The target was the DNA repair protein MmcB-related protein.

Target sequence: MNNDSQQSSGRIQLDDPLKDGRQSDTALKVWRGTARLLRQFDFACLSEVTLASARRADLLAIGPKHELWIVEVKSSVADFRADNKWPDYRQHCDRLYFATHPDVPLDIFPEEAGLIVSDGFGAEILRNAPEHKLSAATRKAVTLRFARHAAHRLHNLADPDGMQLFDQF

Starting minibinder sequence: MEEEEEAFKNLTEKELAELLLLMGRVIRRNKGLEEILEVGEKLLLKANSEKIRKSPAYKAFKRLIKQLKKIIKKRK

Computed backbone of the complex, before any changes:
Amino acid sequence: MNNDSQQSSGRIQLDDPLKDGRQSDTALKVWRGTARLLRQFDFACLSEVTLASARRADLLAIGPKHELWIVEVKSSVADFRADNKWPDYRQHCDRLYFATHPDVPLDIFPEEAGLIVSDGFGAEILRNAPEHKLSAATRKAVTLRFARHAAHRLHNLADPDGMQLFDQF
Amino acid sequence: MEEEEEAFKNLTEKELAELLLLMGRVIRRNKGLEEILEVGEKLLLKANSEKIRKSPAYKAFKRLIKQLKKIIKKRK
């Protein structure tokens, strides 16, 4: 019966302010607009996908010819500068993009990645990402991880109380 | 000419990115293309700072204007 205990006080814990919930709202907007753009290119997108490295991709997208893109959402300068391991994402995708909001200076983002800008209603690619084709083995593994994340989340949406039905795989 | 034209000298990277986003939506809706092209070309002429001309947003904006011209010609 703990549905509102964390929220009953109406207070944000210290961790929530340090995580900057306002930038999290911006990050969700950037994600949404980016995903809308990619869907128009016939990509399917998932948020928050854990990769074999244990790092979490903000957006993993799979295209109609098995292209695998990762988009890392950076909602502020501080957000970008705190991430010094972003090159590791290249091991899990064919193309790596940063996506950001118009409020963020664009020149901080390295040219070794693509660049997307989004206001939450849509997005535009400002710079195409260089392609680093995955091996067939890695492509298969990332694709399976995508499919399993998608299936679990779809099941959770359809049956929020029946998560055990998913675990029969 | 410029009781108010000084505002365009200050076109920021943020504003250019916002305009790029608007233009992309217009193009994908396929409505008002000639009107947004006219505005876009005027704004490109007024974006004169060296920093803005080198920004990724400006380069994308120019590419989008070029694509928009092709789309409009193709319809005629």
């Amino acid at each position: 019966m703990n549905n509102d205990s964390q929220q009953s006080s109406g207070r944000i814990q210290l961790d929530d302010p340090l995580k900057d919930g306002r930038q999290s709202d911006t990050a969700l907007k950037v994600w949404r607009g980016t995903a809308r753009l990619l869907r128009q290119f016939d990509f399917a997108c998932l948020s928050e996908v854990t990769l074999a490295s244990a790092r979490r991709a903000d957006l993993l997208a799979i295209g109609p010819k098995h292209e695998l893109w990762i988009v890392e959402v950076k909602s502020s300068v501080a957000d970008f500068r705190a991430d010094n391991k972003w090159p590791d994402y290249r091991q899990h995708c064919d193309r790596l993009y940063f996506a950001t909001h118009p409020d963020v200076p664009l020149d901080i983002f390295p040219e070794e990645a693509g660049l997307i800008v989004s206001d939450g209603f849509g997005a535009e690619i400002l710079r195409n990402a260089p392609e680093h084709k995955l091996s067939a083995a890695t492509r298969k593994a990332v694709t399976l991880r995508f499919a399993r994340h998608a299936a679990h989340r779809l099941h959770n949406l359809a049956d929020p109380d029946g998560m055990q039905l998913f675990d029969q795989f | 000419m410029e009781e108010e034209e000084e505002a365009f000298k200050n076109l920021t990277e943020k504003e250019l990115a916002e305009l790029l986003l608007l233009m992309g939506r217009v193009i994908r809706r396929n409505k008002g293309l000639e009107e947004i092209l006219e505005v876009g070309e005027k704004l490109l002429l007024k974006a004169n700072s060296e920093k803005i001309r080198k920004s990724p947003a400006y380069k994308a904006f120019k590419r989008l204007i070029k694509q928009l011209k092709k789309i409009i010609k193709k319809r005629k």

All structures and binding outcomes described here were predicted by computation rather than measured.

## Round 1: Leu64 to Lys

The binder's Leu64, in helix 5, had no stable contact with the target and was replaced by Lys. Predicted binding was greatly improved, and this design became the template, the basis for further replacements. Lys64 formed a salt bridge with target Glu124. Elsewhere, binder Ala17 settled against target Val117, while hydrogen bonds to the target's Gln40 and Leu106 backbone were lost. The new charge pair probably outweighed those losses.

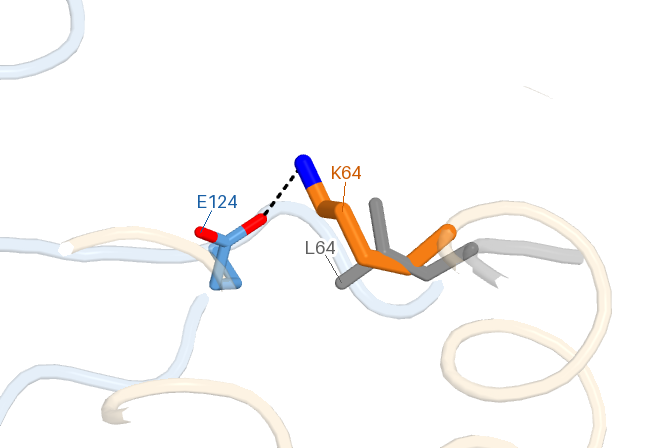
Leu64 to Lys beside target Glu124, with the old side chain in gray, the new one in orange and the target residue in blue. Throughout, dashed lines are the polar contacts of just the one model drawn; the description keeps to bonds found in a majority of the models.

## Round 2: Leu20 to Met

Leu20, in the binder's helix 2, rested against target Glu124 and was changed to Met. The replacement was expected to hurt binding and was not kept. Met20 reached target Leu126 as well as Glu124, but binder Arg63 lost its hydrogen bond to the Leu126 backbone, and binder Glu13 lost its packing against target Leu106. The longer side chain may have disturbed the surrounding fit.

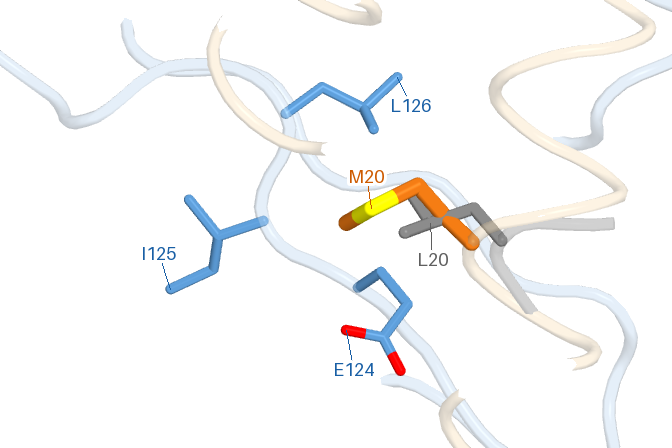
Leu20 to Met, with target Glu124, Ile125 and Leu126.

## Round 3: Leu20 to Trp

The same leucine, against target Glu124, was next replaced by Trp. This variant was predicted to bind far more weakly than the template. The indole spread over target Val117, Glu124, Ile125 and Leu126, and other contacts appeared, but binder Ala17 and Glu13 lost their packing against target Val117 and Leu106, respectively. Extra bulk here seemed to shift the interface without improving its fit.

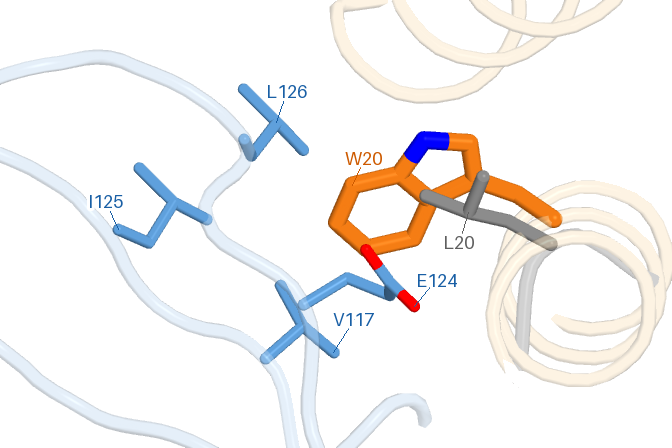
Leu20 to Trp, with target Val117, Glu124, Ile125 and Leu126.

## Round 4: Leu21 to Lys

Binder Leu21, in helix 2, lay against target Pro102, Val117, Ser118, Asp119 and Ala123. Its replacement by Lys was predicted to be very damaging, and no reliable bound arrangement emerged. A likely cause was the cost of partly burying a charge beside the target's nonpolar Val117 and Ala123.

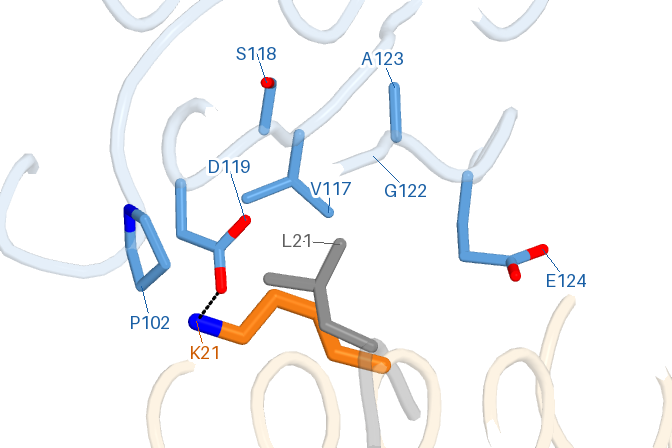
Leu21 to Lys, with target residues including Pro102, Val117, Asp119 and Ala123.

## Round 5: Glu13 to Ala

Glu13, in the binder's helix 2, leaned on target Leu106 and was shortened to Ala. Predicted binding was essentially unchanged, and the template kept Glu13. Ala13 only grazed Leu106, suggesting that this contact had contributed little.

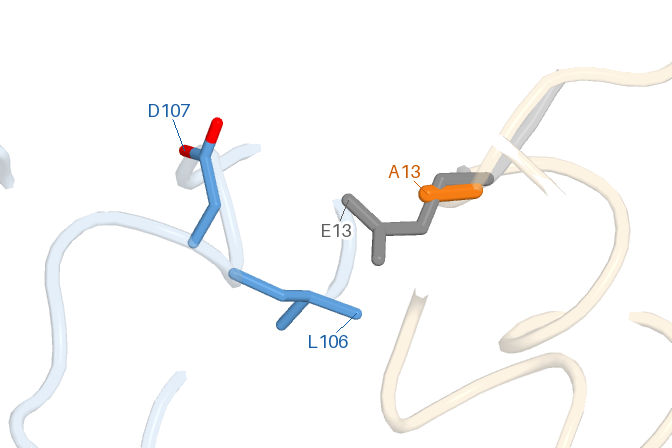
Glu13 to Ala, with target Leu106 and Asp107.

## Round 6: Leu20 to Tyr and Arg28 to Ile

In the binder's helix 2, Leu20 became Tyr and Arg28 became Ile. The leucine had contacted target Glu124, while the arginine had only brushed target Gln40, Phe121, Gly122 and Glu124. Together the replacements sharply reduced predicted binding, and the binder could not be placed with confidence. An aromatic ring at position 20 may again have been too bulky, but its effect could not be separated from that of Ile28.

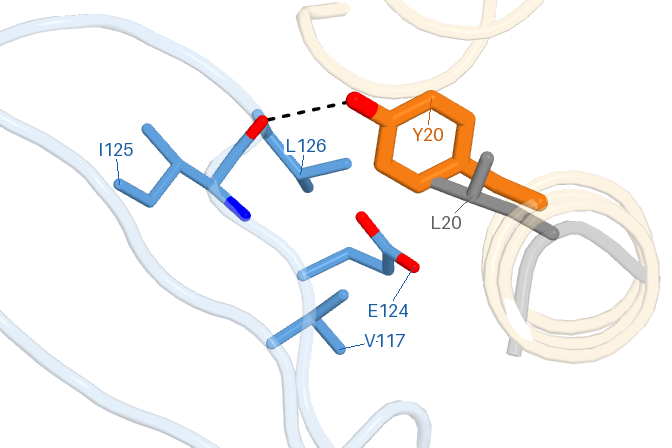
Leu20 to Tyr, with target Val117, Glu124, Ile125 and Leu126.

## Round 7: Ala57 to Lys

Binder Ala57, in helix 5, was just within reach of target Leu106 and Leu126. Changing it to Lys was predicted to be very harmful. Lys57 found no lasting partner, and although the binder gained packing against target Glu124 and Leu126, its Lys14 and Glu18 came away from target Pro102. A long, charged side chain probably fitted poorly beside the leucines and forced the binder to shift.

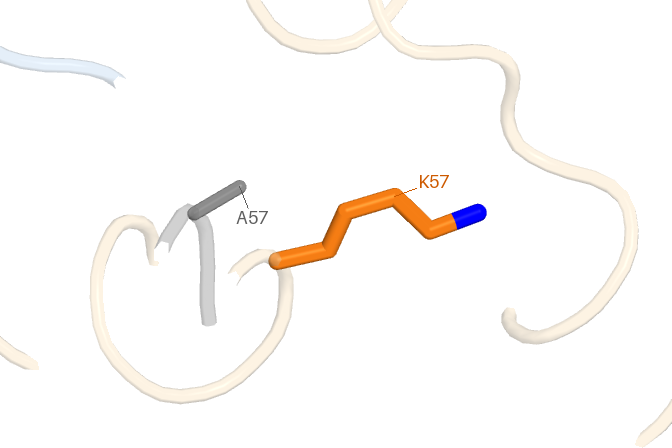
Ala57 to Lys, with the old binder laid onto the new pose and no target residue near enough to draw.

## Round 8: Gly24 to His and Pro56 to Phe

The binder's Gly24, in helix 2, was changed to His, and its Pro56, in helix 5, to Phe. The glycine had lightly touched target Glu124, and the proline had rested on target Leu126. The pair was expected to hurt binding badly. His24 packed against Glu124 and hydrogen-bonded to it, while Phe56 left Leu126 for target Glu111 and Arg127. Either enlargement could have crowded a close-fitting part of the interface.

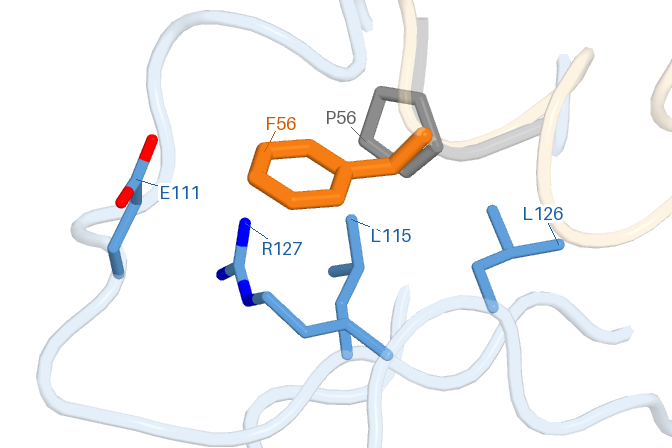
Pro56 to Phe, with target Glu111, Leu115, Leu126 and Arg127.

## Round 9: Leu21 to Trp

Trp was substituted for binder Leu21, which covered the target patch around Val117 and Ala123. Predicted binding was greatly reduced. No dependable model of the complex was obtained, but the rigid indole was plausibly too large for a site that accommodated leucine.

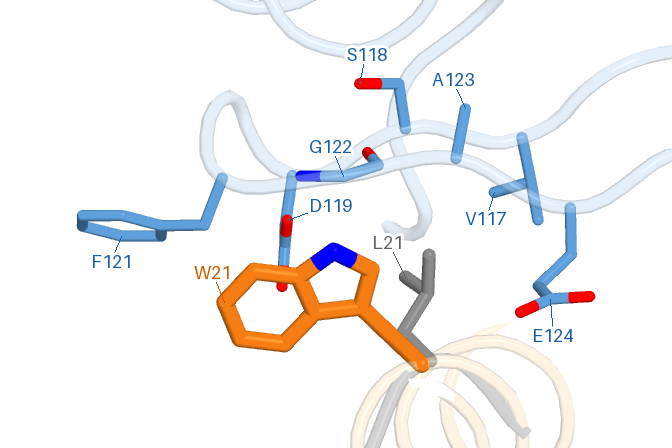
Leu21 to Trp, laid onto the template's pose, with target residues including Val117, Asp119, Phe121 and Ala123.

## Round 10: Asn10 to Glu and Pro56 to Ala

Asn10, a binder loop residue without a persistent target contact, became Glu, while binder Pro56, against target Leu126, became Ala. The combination was predicted to be advantageous, and both replacements entered the template. Ala56 kept the Leu126 contact, and Glu10 remained unengaged. Binder Glu13 lost its packing against target Leu106 and lay near the like-charged target Asp107. These contacts did not explain the gain. Alanine may have suited the helix better than proline, but neither replacement was tested alone.

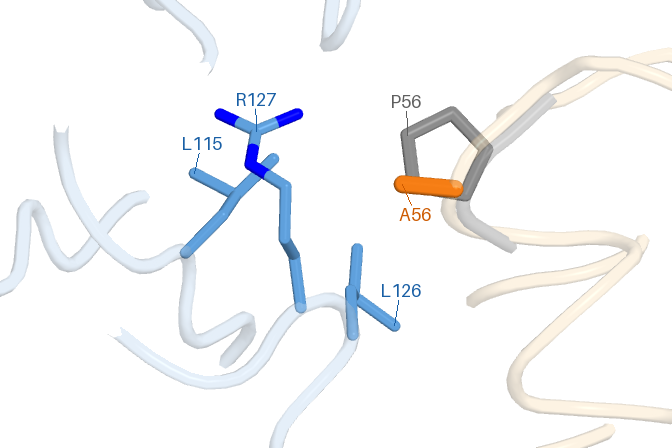
Pro56 to Ala, with target Leu115, Leu126 and Arg127.

## Round 11: Glu13 to Asp and Val39 to Thr

Binder Glu13, now near target Asp107, was replaced by Asp, and binder Val39, a helix 3 residue with no regular target partner, by Thr. The variant was predicted to bind more weakly and was set aside. Asp13 skimmed target Leu106, and Thr39 did not engage the target. Both new residues favor helices less than those they replaced, so either might have unsettled the binder's fold.

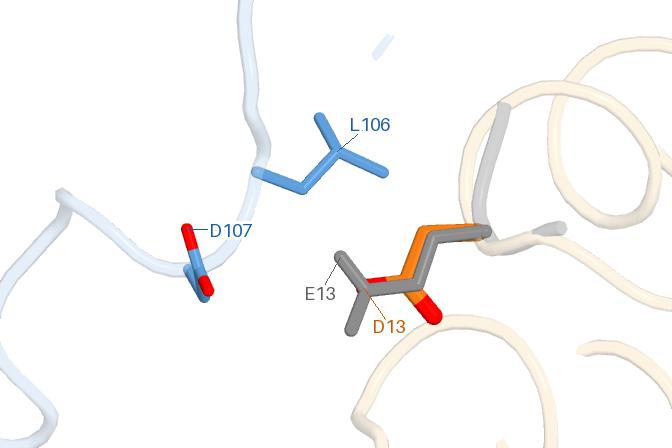
Glu13 to Asp, with target Leu106 and Asp107.

## Round 12: Leu21 to Arg

In this template, binder Leu21 contacted target Val117, Ser118, Asp119, Ala123 and Glu124. Arg in its place was predicted to be severely damaging, and the binder's position became uncertain. Despite the acidic residues nearby, the site appeared to need nonpolar packing more than a positive charge, as Lys had also suggested.

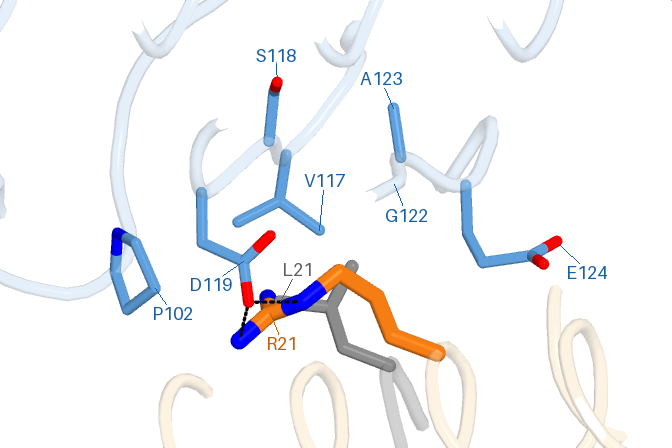
Leu21 to Arg, with target residues including Val117, Asp119, Ala123 and Glu124.

## Round 13: Leu21 to Phe and Arg28 to Lys

Binder Leu21, on that same patch, became Phe, and binder Arg28, loosely adjoining target Gln40, Phe121, Gly122 and Glu124, became Lys. Predicted binding was much reduced. Phe21 retained the leucine's partners and added target Pro102, while Lys28 made only a glancing contact with Gln40. The flat ring may have matched the surface less well than branched leucine, although Lys28 could also have been responsible.

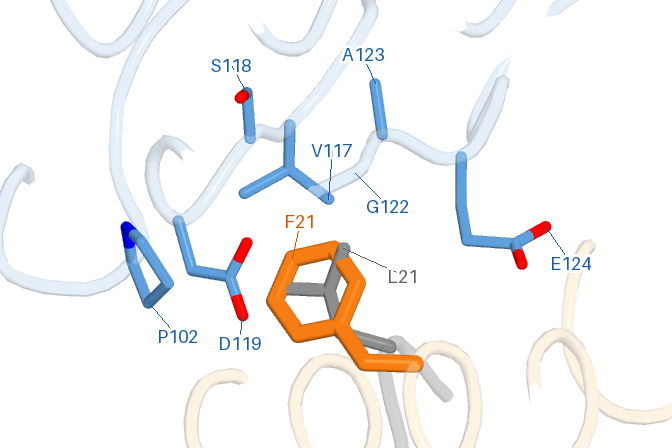
Leu21 to Phe, with target residues including Pro102, Val117, Asp119 and Ala123.

## Round 14: Lys76 to Arg

Lys76, at the binder's C terminus, had no sustained contact with the target and was exchanged for Arg. The replacement was predicted to be harmless but offered no clear benefit, so it was not adopted. Arg76 preserved the charge and likewise stayed out of the interface, which probably explained the neutral result.

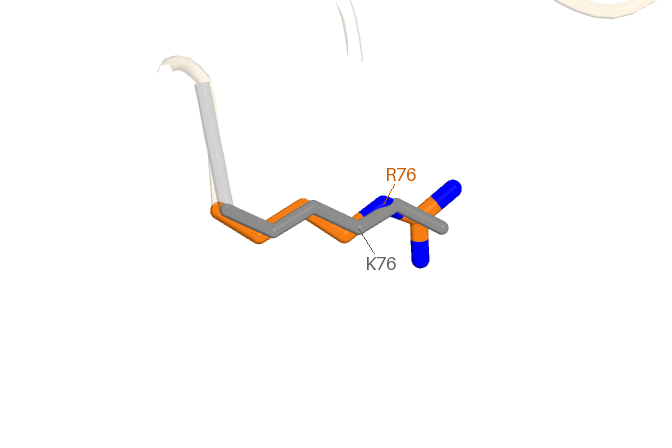
Lys76 to Arg, with no target residue close enough to show.

## Round 15: Leu11 to Ala

Leu11, in a binder loop and without a stable target contact, was trimmed to Ala. This design was predicted to bind more tightly and became the template. Ala11 did not engage the target either, but binder Arg25 and Arg28 now packed against target Phe121 and Gln40, respectively. The benefit was presumably indirect, perhaps through a small adjustment in how helix 2 sat.

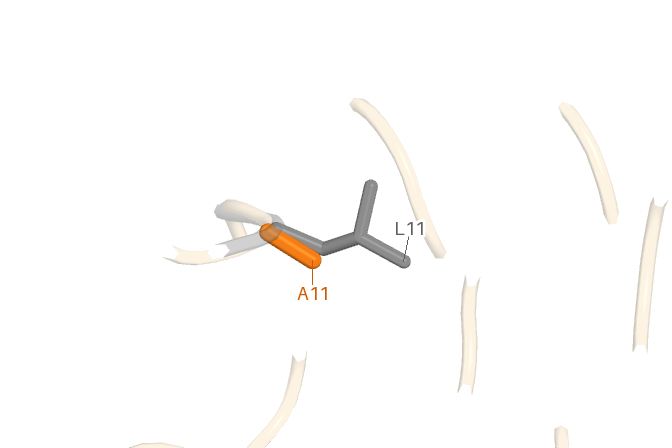
Leu11 to Ala, with no target residue near enough to draw.

## Round 16: Leu21 to Ala

Binder Leu21, still against target Val117, Ser118, Asp119, Ala123 and Glu124, was cut back to Ala. The replacement was expected to hurt binding greatly and was not kept. Ala21 reached only Asp119, probably leaving the nonpolar part of the patch uncovered.

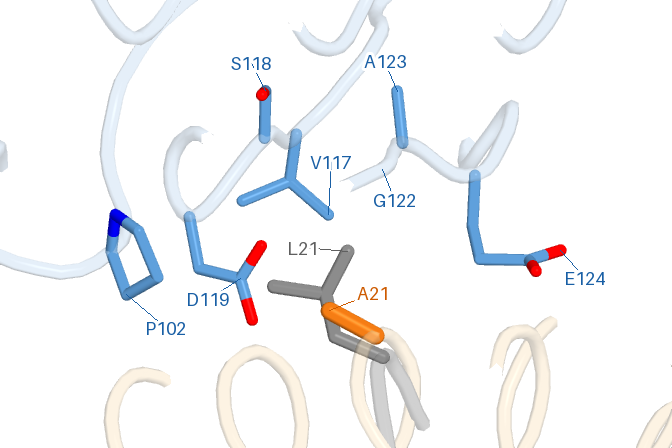
Leu21 to Ala, with target residues including Val117, Ser118, Asp119 and Ala123.

## The final design and the target's preferences

The best design came from round 15 and carried Asn10 to Glu, Leu11 to Ala, Pro56 to Ala and Leu64 to Lys. Its interface was modelled with confidence, and its predicted binding was greatly improved over that of the starting design.

Final sequence: MEEEEEAFKEATEKELAELLLLMGRVIRRNKGLEEILEVGEKLLLKANSEKIRKSAAYKAFKRKIKQLKKIIKKRK

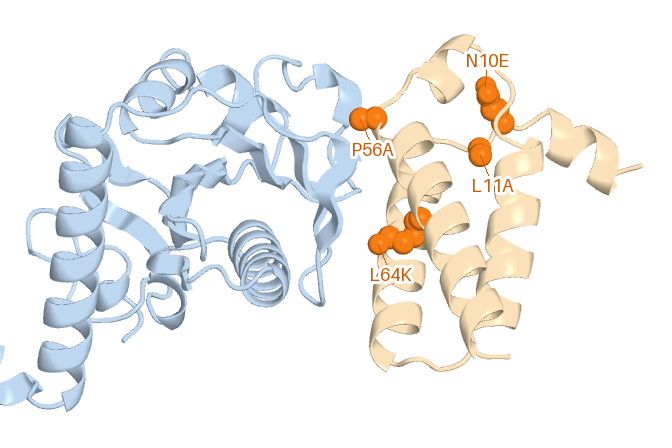
The whole final complex, with the target in pale blue, the binder in pale orange and side chains that differ from the start as orange spheres.

The predictions favored a binder that laid helices 2 and 5 against the target strands bearing Val117, Ala123, Glu124 and Leu126. Binder position 21 called for a medium-sized aliphatic side chain, since every variant with a charged, aromatic or much smaller residue there fared far worse. Leucine was also preferred at position 20, and small residues at 56, 57 and 60 appeared to suit the close approach to target Leu126.

Around this center, the predictions favored positive binder residues facing target acids: Lys14 with Asp103, Arg25 with Asp119, and Lys64 with Glu124, though only the last pairing was tested directly. Binder Arg63 added a hydrogen bond to the target's Leu126 backbone. The binder tolerated Ala at 13 and Arg at 76, and Ala was preferred to Leu at 11. The predictions argued against adding charge at binder positions 21 or 57, and against adding bulk within the interface, even where a larger side chain touched more of the target.